User: What surface does this 91-residue minibinder cover on its target, a chemotaxis phosphatase CheX-like domain-containing protein from Desulfuromonas?

Target: MQEFEQILQEKITSVLAETLENMAFLDVDESSREELEELDGKRLSVTLMVAKPILLEMRLEMGEELLMQVVETVYTMDRDEITEQQVEDLLAEFLNTLAGRFMAEVLPEDQTFALNLPEINQGDDFSETDSHSYYYLADELPVIVELTSANGDELAELLSDS

Starting binder: SEELAEALRYMKTAYRVILVMLADMDFDVEIEEGPNSVYIHIIDGDNEIELELTLKSFIIQTNDETVEFPPKNYFRFLMKVYNTLKKIKAQ

Predicted starting complex, target first:
Amino acid sequence: MQEFEQILQEKITSVLAETLENMAFLDVDESSREELEELDGKRLSVTLMVAKPILLEMRLEMGEELLMQVVETVYTMDRDEITEQQVEDLLAEFLNTLAGRFMAEVLPEDQTFALNLPEINQGDDFSETDSHSYYYLADELPVIVELTSANGDELAELLSDS
Amino acid sequence: SEELAEALRYMKTAYRVILVMLADMDFDVEIEEGPNSVYIHIIDGDNEIELELTLKSFIIQTNDETVEFPPKNYFRFLMKVYNTLKKIKAQ
């Protein structure tokens, strides 16, 4: 039980750190819900579902300022040129990459998976007890990853085999 | 209205995921699509499952139960659908 939680945390942390380092040159530090609650600023959220081989939902939440910094530096844009759509597209791209890397990490090399399209600001009140939430900082700005599985035993089996 | 537009988005998202589930699990289905509704009838031996997605509610009906979810809780609905179908295939 606790072994599966530790493995899940390690996999999510590793994949997130790799994703943000490769795409945005960001270093990620583990944090806590309490530390993130003290931070001000607008946050944006995106969700994505994995439809096969098991049903999962992944949510990525990031501080808007962090996303603005990435658009500015990585895409070489002035702040007054950055649109809301560009910020949302970046967040969706981060989640799509994160979810793909996570699935590739936990599945056998020859097994396929299917991701649904990312959805910005979905109004799902999924603060249920069967969610796994992980809290991080990048450049002192908030990053939150949340994973919900339709069947915890199936997720545990995937993590054991990986 | 904004609420109806959101319900339609949830319905489309749930429907896409259901189609992938059904194909991955190799279920044969009969589907009736309306402009604001989707009805899916699944028959596998003695098991009959009906899924009804409307702007007001998402419903799964089996031989033993009927369970209803508001559209905003579409992932909860999908969890129920997924687990129901997996039980059938595990038999």
């Amino acid at each position: 039980m606790q072994e599966f939680e530790q493995i899940l945390q390690e996999k999510i942390t590793s994949v997130l750190a790799e994703t943000l380092e490769n795409m945005a040159f960001l270093d990620v530090d583990e944090s806590s819900r309490e530390e993130l609650e003290e931070l001000d600023g607008k946050r944006l959220s995106v969700t994505l579902m994995v439809a096969k081989p098991i049903l999962l939902e992944m949510r990525l939440e990031m501080g808007e300022e962090l996303l603005m910094q990435v658009v500015e530096t990585v895409y070489t844009m002035d702040r007054d040129e950055i649109t809301e759509q560009q910020v949302e597209d970046l967040l969706a791209e981060f989640l799509n990459t994160l979810a793909g890397r996570f699935m590739a990490e936990v599945l056998p090399e020859d097994q396929t998976f299917a991701l649904n399209l990312p959805e910005i600001n979905q109004g799902d009140d999924f603060s249920e007890t069967d969610s796994h939430s992980y809290y991080y900082l990048a450049d002192e700005l908030p990053v939150i990853v949340e994973l919900t599985s339709a069947n915890g035993d199936e997720l545990a089996e995937l993590l054991s085999d990986s | 209205s904004e609420e109806l537009a959101e319900a339609l988005r949830y319905m489309k998202t749930a429907y896409r995921v259901i189609l992938v589930m059904l194909a991955d699990m190799d279920f044969d289905v009969e589907i009736e699509e309306g402009p604001n509704s989707v009805y899916i009838h699944i028959i596998d031996g003695d098991n009959e499952i009906e899924l009804e997605l409307t702007l007001k509610s998402f419903i799964i009906q089996t031989n033993d139960e009927t369970v209803e979810f508001p559209p905003k809780n579409y992932f909860r609905f999908l969890m129920k659908v997924y687990n129901t179908l997996k039980k059938i295939k595990a038999q």

Expert: Two binder helices lie across the target's strands and adjoining loops. There, target M49, A51, L55 and A150 form a nonpolar patch, bordered by its polar K52, N116, E119 and E154. All structures and effects on binding described here are computed, not measured. Each step modifies the working design, meaning the best so far.

User: Is binding impaired by T13F with V20M?

Expert: Yes, predicted binding is severely impaired. In the binder's first helix, T13 hydrogen-bonds to target E119 and V20 rests against target A51 and K52. Phenylalanine cannot keep that bond, and both replacements are bulkier, but no reliable binding arrangement emerges to show which matters. The starting design stays.

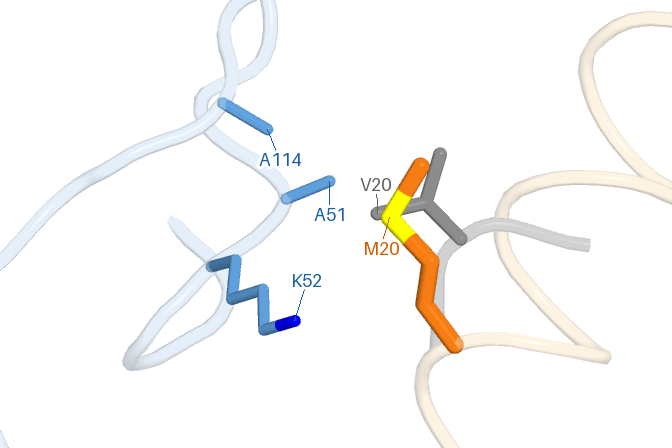
Binder V20M near target A51, K52 and A114, with the old side chain gray, the new one orange and target residues blue. Each close-up shows one of several predicted models, with close polar atoms joined by dashes; the text counts only contacts that most of the models share.

User: What would you expect from D24S with L78D?

Expert: Expect weaker binding, so neither is kept. Serine retains little of D24's contact with target K52. On the binder's second helix, L78 leans on target M49, which aspartate only grazes. A charge beside the nonpolar patch is plausibly costly, despite new hydrogen bonds elsewhere, though either substitution could be responsible.

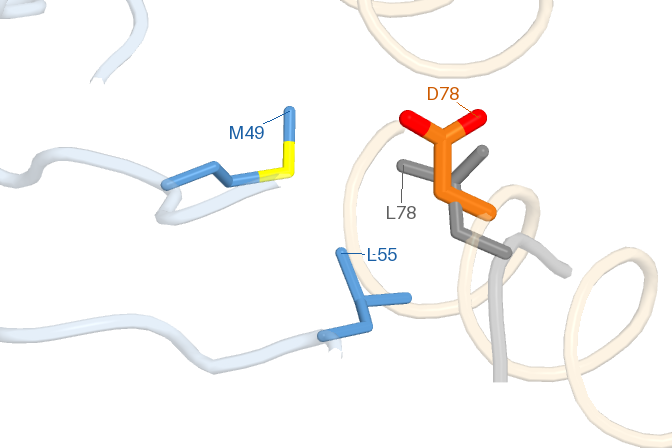
Binder L78D beside target M49 and L55.

User: How do T13Y and R76K alter the interaction?

Expert: The predicted interaction is diminished, and both are dropped. Tyrosine trades the hydrogen bond to target E119 for bonds to the target backbone at M49 and L117, adding packing too. However, lysine loses R76's contact with target F126, and binder V17 leaves target A51. Extra contacts at one position need not improve the whole.

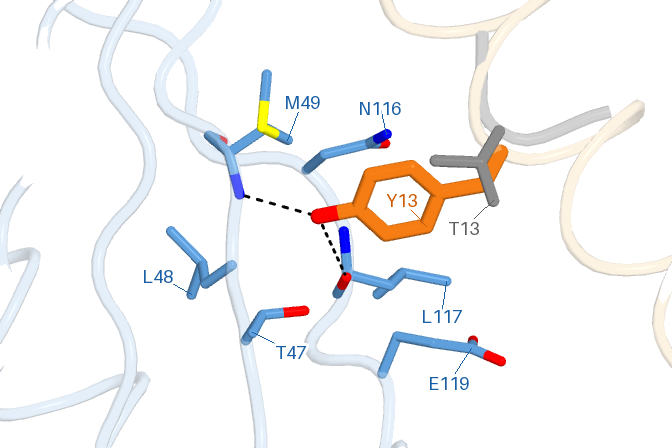
Binder T13Y among target M49, N116, L117 and E119.

User: Is binding impaired by V17L with F75Y?

Expert: Yes, greatly in the prediction, so the pair is discarded. Binder F75 nestles among target M49, L55, L56, E57, F126 and T148. Tyrosine keeps only M49 and E57 of these and bonds to the backbone of target T47, while leucine at 17 loses target A51. The binder shifts, perhaps to accommodate the hydroxyl or the larger leucine.

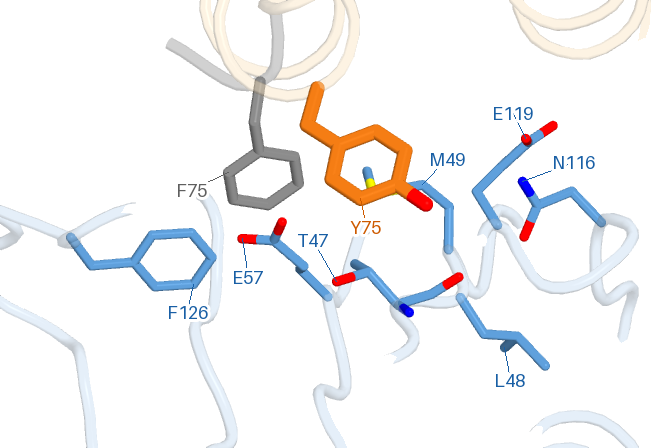
Binder F75Y near target T47, M49, E57 and F126.

User: What should I expect from K86H?

Expert: Probably weaker binding. Binder K86, on the second helix, forms a salt bridge with target E154, whereas histidine makes no lasting contact. Shorter and mostly neutral, it seems a poor partner for that carboxylate. Lysine stays.

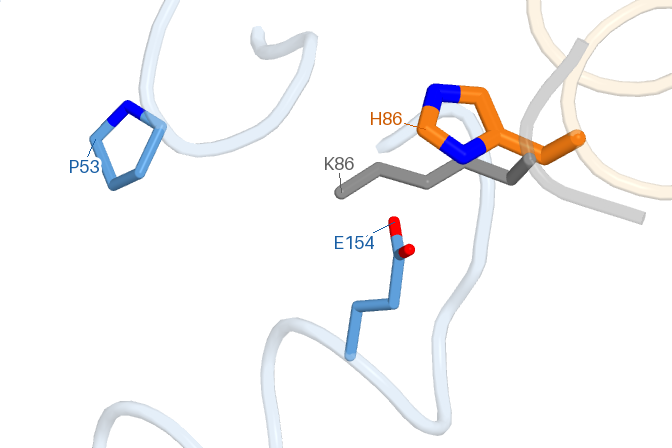
Binder K86H with target P53 and E154.

User: State how D24N with K72F alters the interaction.

Expert: It is predicted to weaken, and neither carries forward. Asparagine touches target K52 just as aspartate does, and phenylalanine loses loop residue K72's faint contact with target D124. Removing charges near oppositely charged partners may matter, but the contacts explain little.

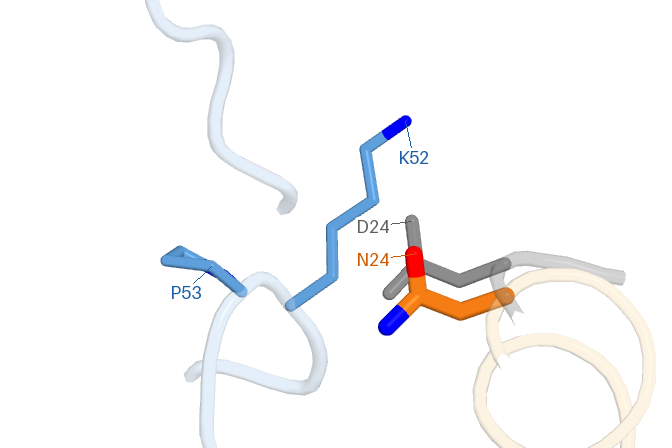
Binder D24N beside target K52 and P53.

User: Is binding impaired by Y10H with M21I?

Expert: Not at all; predicted binding is enhanced, and both join the working design. Along the first helix, position 10 goes from brushing target Q122 and G123 to brushing target E119. Isoleucine keeps methionine's contact with target L55. Its less flexible, branched side chain may suit that leucine, but the contacts do not settle which substitution helps.

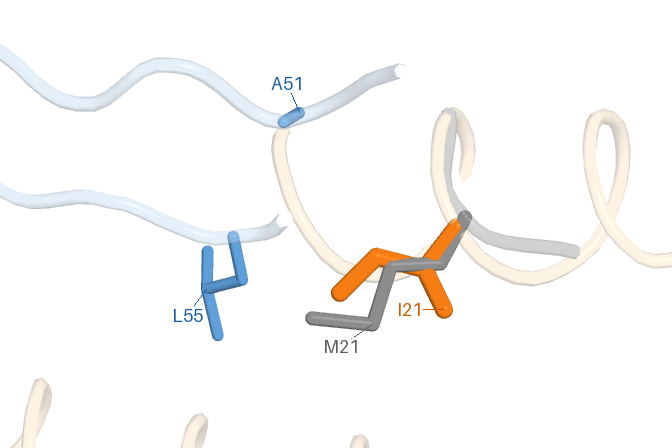
Binder M21I near target A51 and L55.

User: What would you expect with M79E and Y82I?

Expert: Expect much weaker binding, so both are set aside. Binder Y82 lies against target L55, A150 and E154 and hydrogen-bonds to the last; isoleucine reaches only L55. Glutamate at 79 still meets target A150, but puts charge against a nonpolar residue. Binder N83 also loses its bond to that alanine's backbone. Each change could contribute.

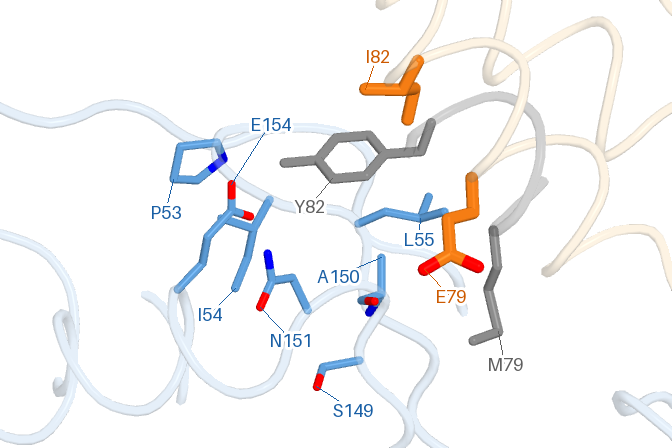
Binder Y82I and M79E with target L55, A150 and E154.

User: How do R16L and N83P affect the interaction?

Expert: The modelled interaction is sharply diminished, and the working design stands. Two hydrogen bonds vanish: binder R16 to target N116, and binder N83 to the backbone of target A150. Proline may also distort the second helix, which would fit binder F75 losing target L55 and L56.

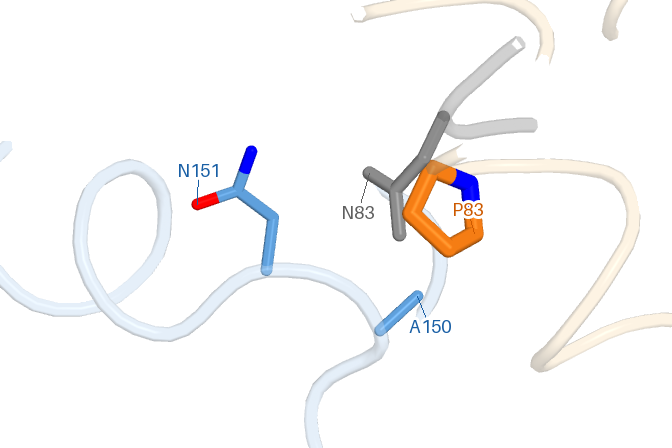
Binder N83P beside target A150 and N151.

User: Is binding impaired by R76K together with K86H?

Expert: Yes, the prediction is weaker, and neither is adopted. Position 76 exchanges a salt bridge with target D130 for one with target E128, while histidine again forfeits the bridge to target E154. Since K86H is unfavorable alone, it may suffice to explain this.

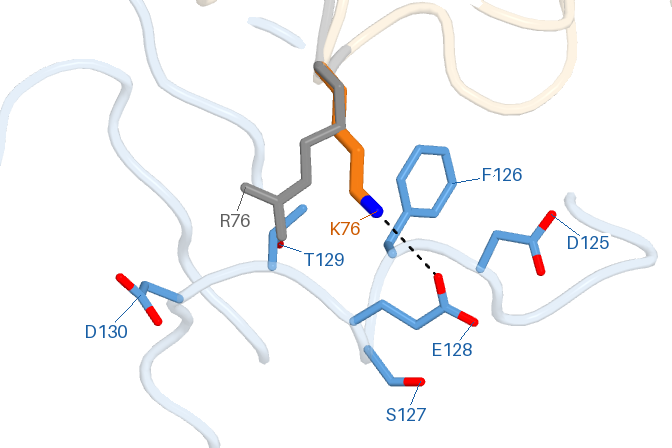
Binder R76K near target F126, E128 and D130.

User: What would you expect from M11I with R16S?

Expert: Expect stronger binding; both first-helix substitutions enter the working design. Neither methionine nor isoleucine at 11 steadily touches the target, and serine preserves arginine's hydrogen bond to target N116. A short side chain may make that bond with less loss of freedom, though an effect of I11 within the binder is also possible.

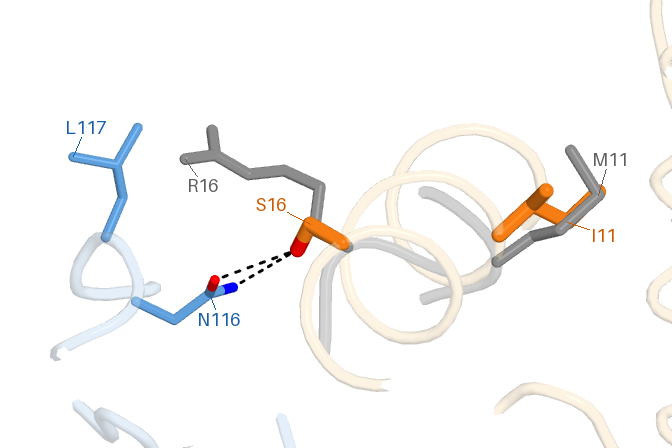
Binder R16S and M11I with target N116 and L117.

User: State how N73K alters the interaction.

Expert: It leaves the predicted interaction essentially unaltered. Asparagine in this binder loop has no stable target partner, while lysine reaches target D125. That added contact apparently brings little, so N73 remains.

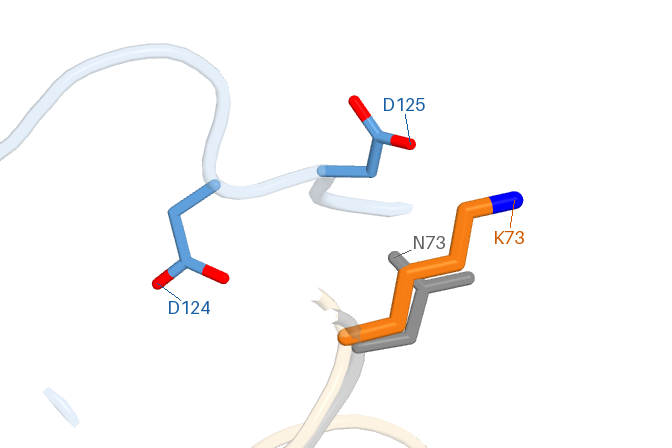
Binder N73K near target D124 and D125.

User: Is binding impaired by R76K alone?

Expert: No, predicted binding is roughly preserved. Arginine touches target F126 and pairs with target D130; lysine pairs with target E128 instead. This acidic stretch seems to accept either positive side chain, and the working design keeps arginine.

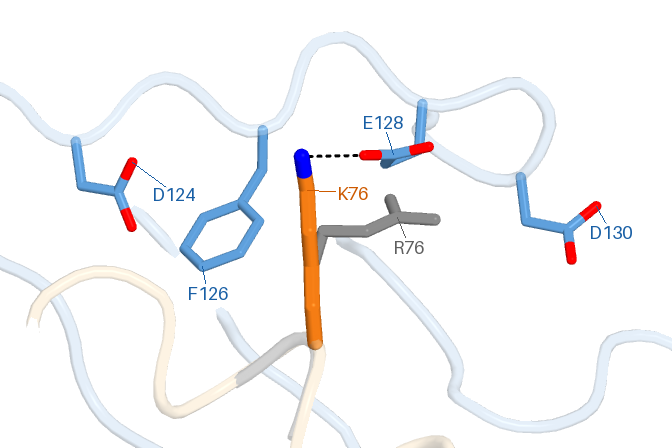
Binder R76K among target D124, F126, E128 and D130.

User: What should I expect from R76W with Y82F?

Expert: Far weaker binding is predicted, and the pair is dropped. Tryptophan lacks the charge for R76's bridge to target D130, and phenylalanine lacks the hydroxyl that Y82 offers target E154. Those losses are plausible causes, but the binder's placement is too uncertain to describe new contacts.

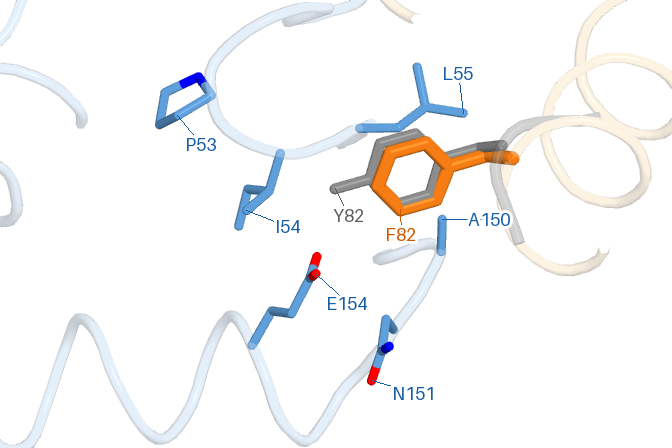
Binder Y82F near target L55, A150 and E154.

User: How do N73H and R76W change the interaction?

Expert: The computed interaction is diminished, so neither stays. Position 73 remains without a steady partner, and tryptophan keeps target F126 but loses the bridge to target D130. The decline is smaller than in the previous step, suggesting that Y82F adds harm there, although neither step isolates it.

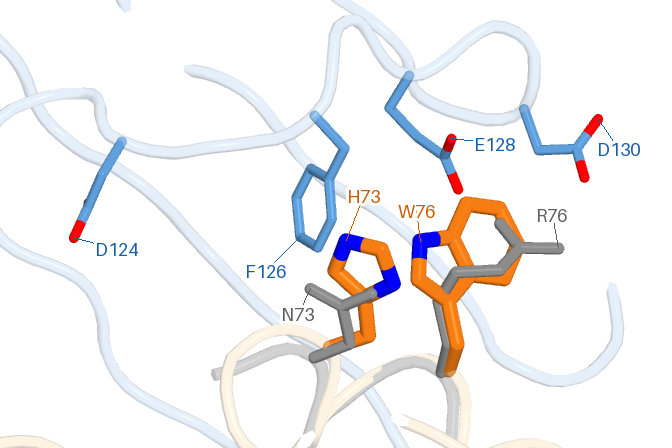
Binder R76W and N73H with target D124, F126 and D130.

User: Is binding impaired by Y74N?

Expert: No, it is predicted to improve, and the substitution is kept. Tyrosine in this binder loop touches target M49 and hydrogen-bonds to target E119; asparagine makes no persistent target contact. Meanwhile, binder F75 gains target A150. A smaller neighbor may let that ring settle better, though this is an inference.

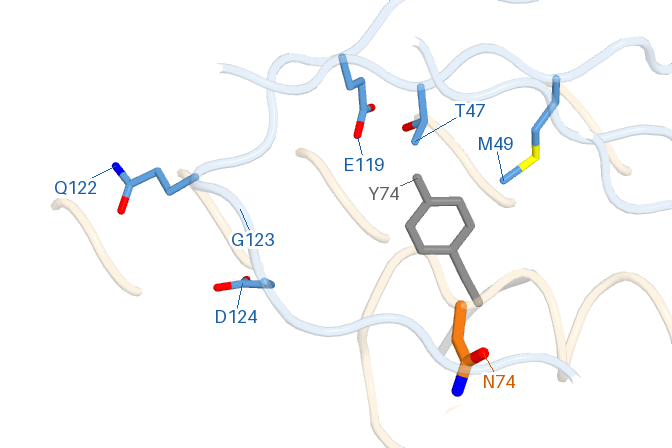
Binder Y74N near target T47, M49 and E119.

User: Which design comes out best, and what does this target want?

Expert: The best carries Y10H, M11I, R16S, M21I and Y74N. Its predicted binding is far better than the starting design's, with a confidently modelled interface.

Final binder: SEELAEALRHIKTAYSVILVILADMDFDVEIEEGPNSVYIHIIDGDNEIELELTLKSFIIQTNDETVEFPPKNNFRFLMKVYNTLKKIKAQ

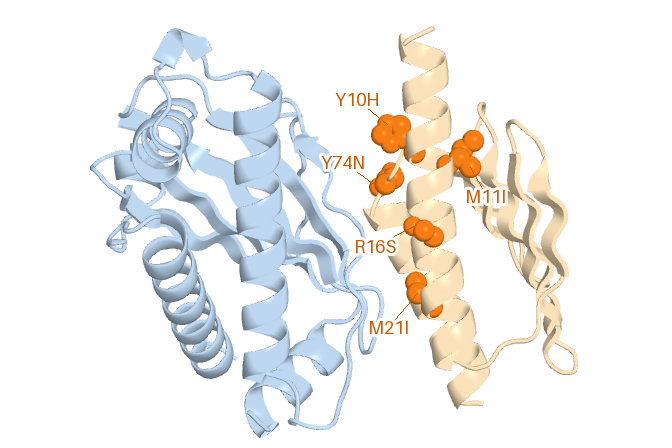
The final complex, with the target pale blue, the binder pale orange and side chains differing from the start as orange spheres.

The predictions favor a nonpolar center, with binder F75 and the aliphatic V17, V20, I21, L78 and M79 covering target M49, A51, L55 and A150. Around it, they favor polar partners: small hydroxyl side chains at binder 13 and 16 for target E119 and N116, asparagine at 83 for the backbone of target A150, and tyrosine at 82 plus lysine at 86 for target E154. They also support keeping aspartate at binder 24 and a positive charge at 76, and prefer asparagine to tyrosine at 74.

They disfavor histidine at binder 86. With less certainty, because these substitutions come in pairs, they argue against acids at 78 or 79, aromatic rings at 13 or 76, proline in the second helix, and either adding a hydroxyl at 75 or removing the one at 82.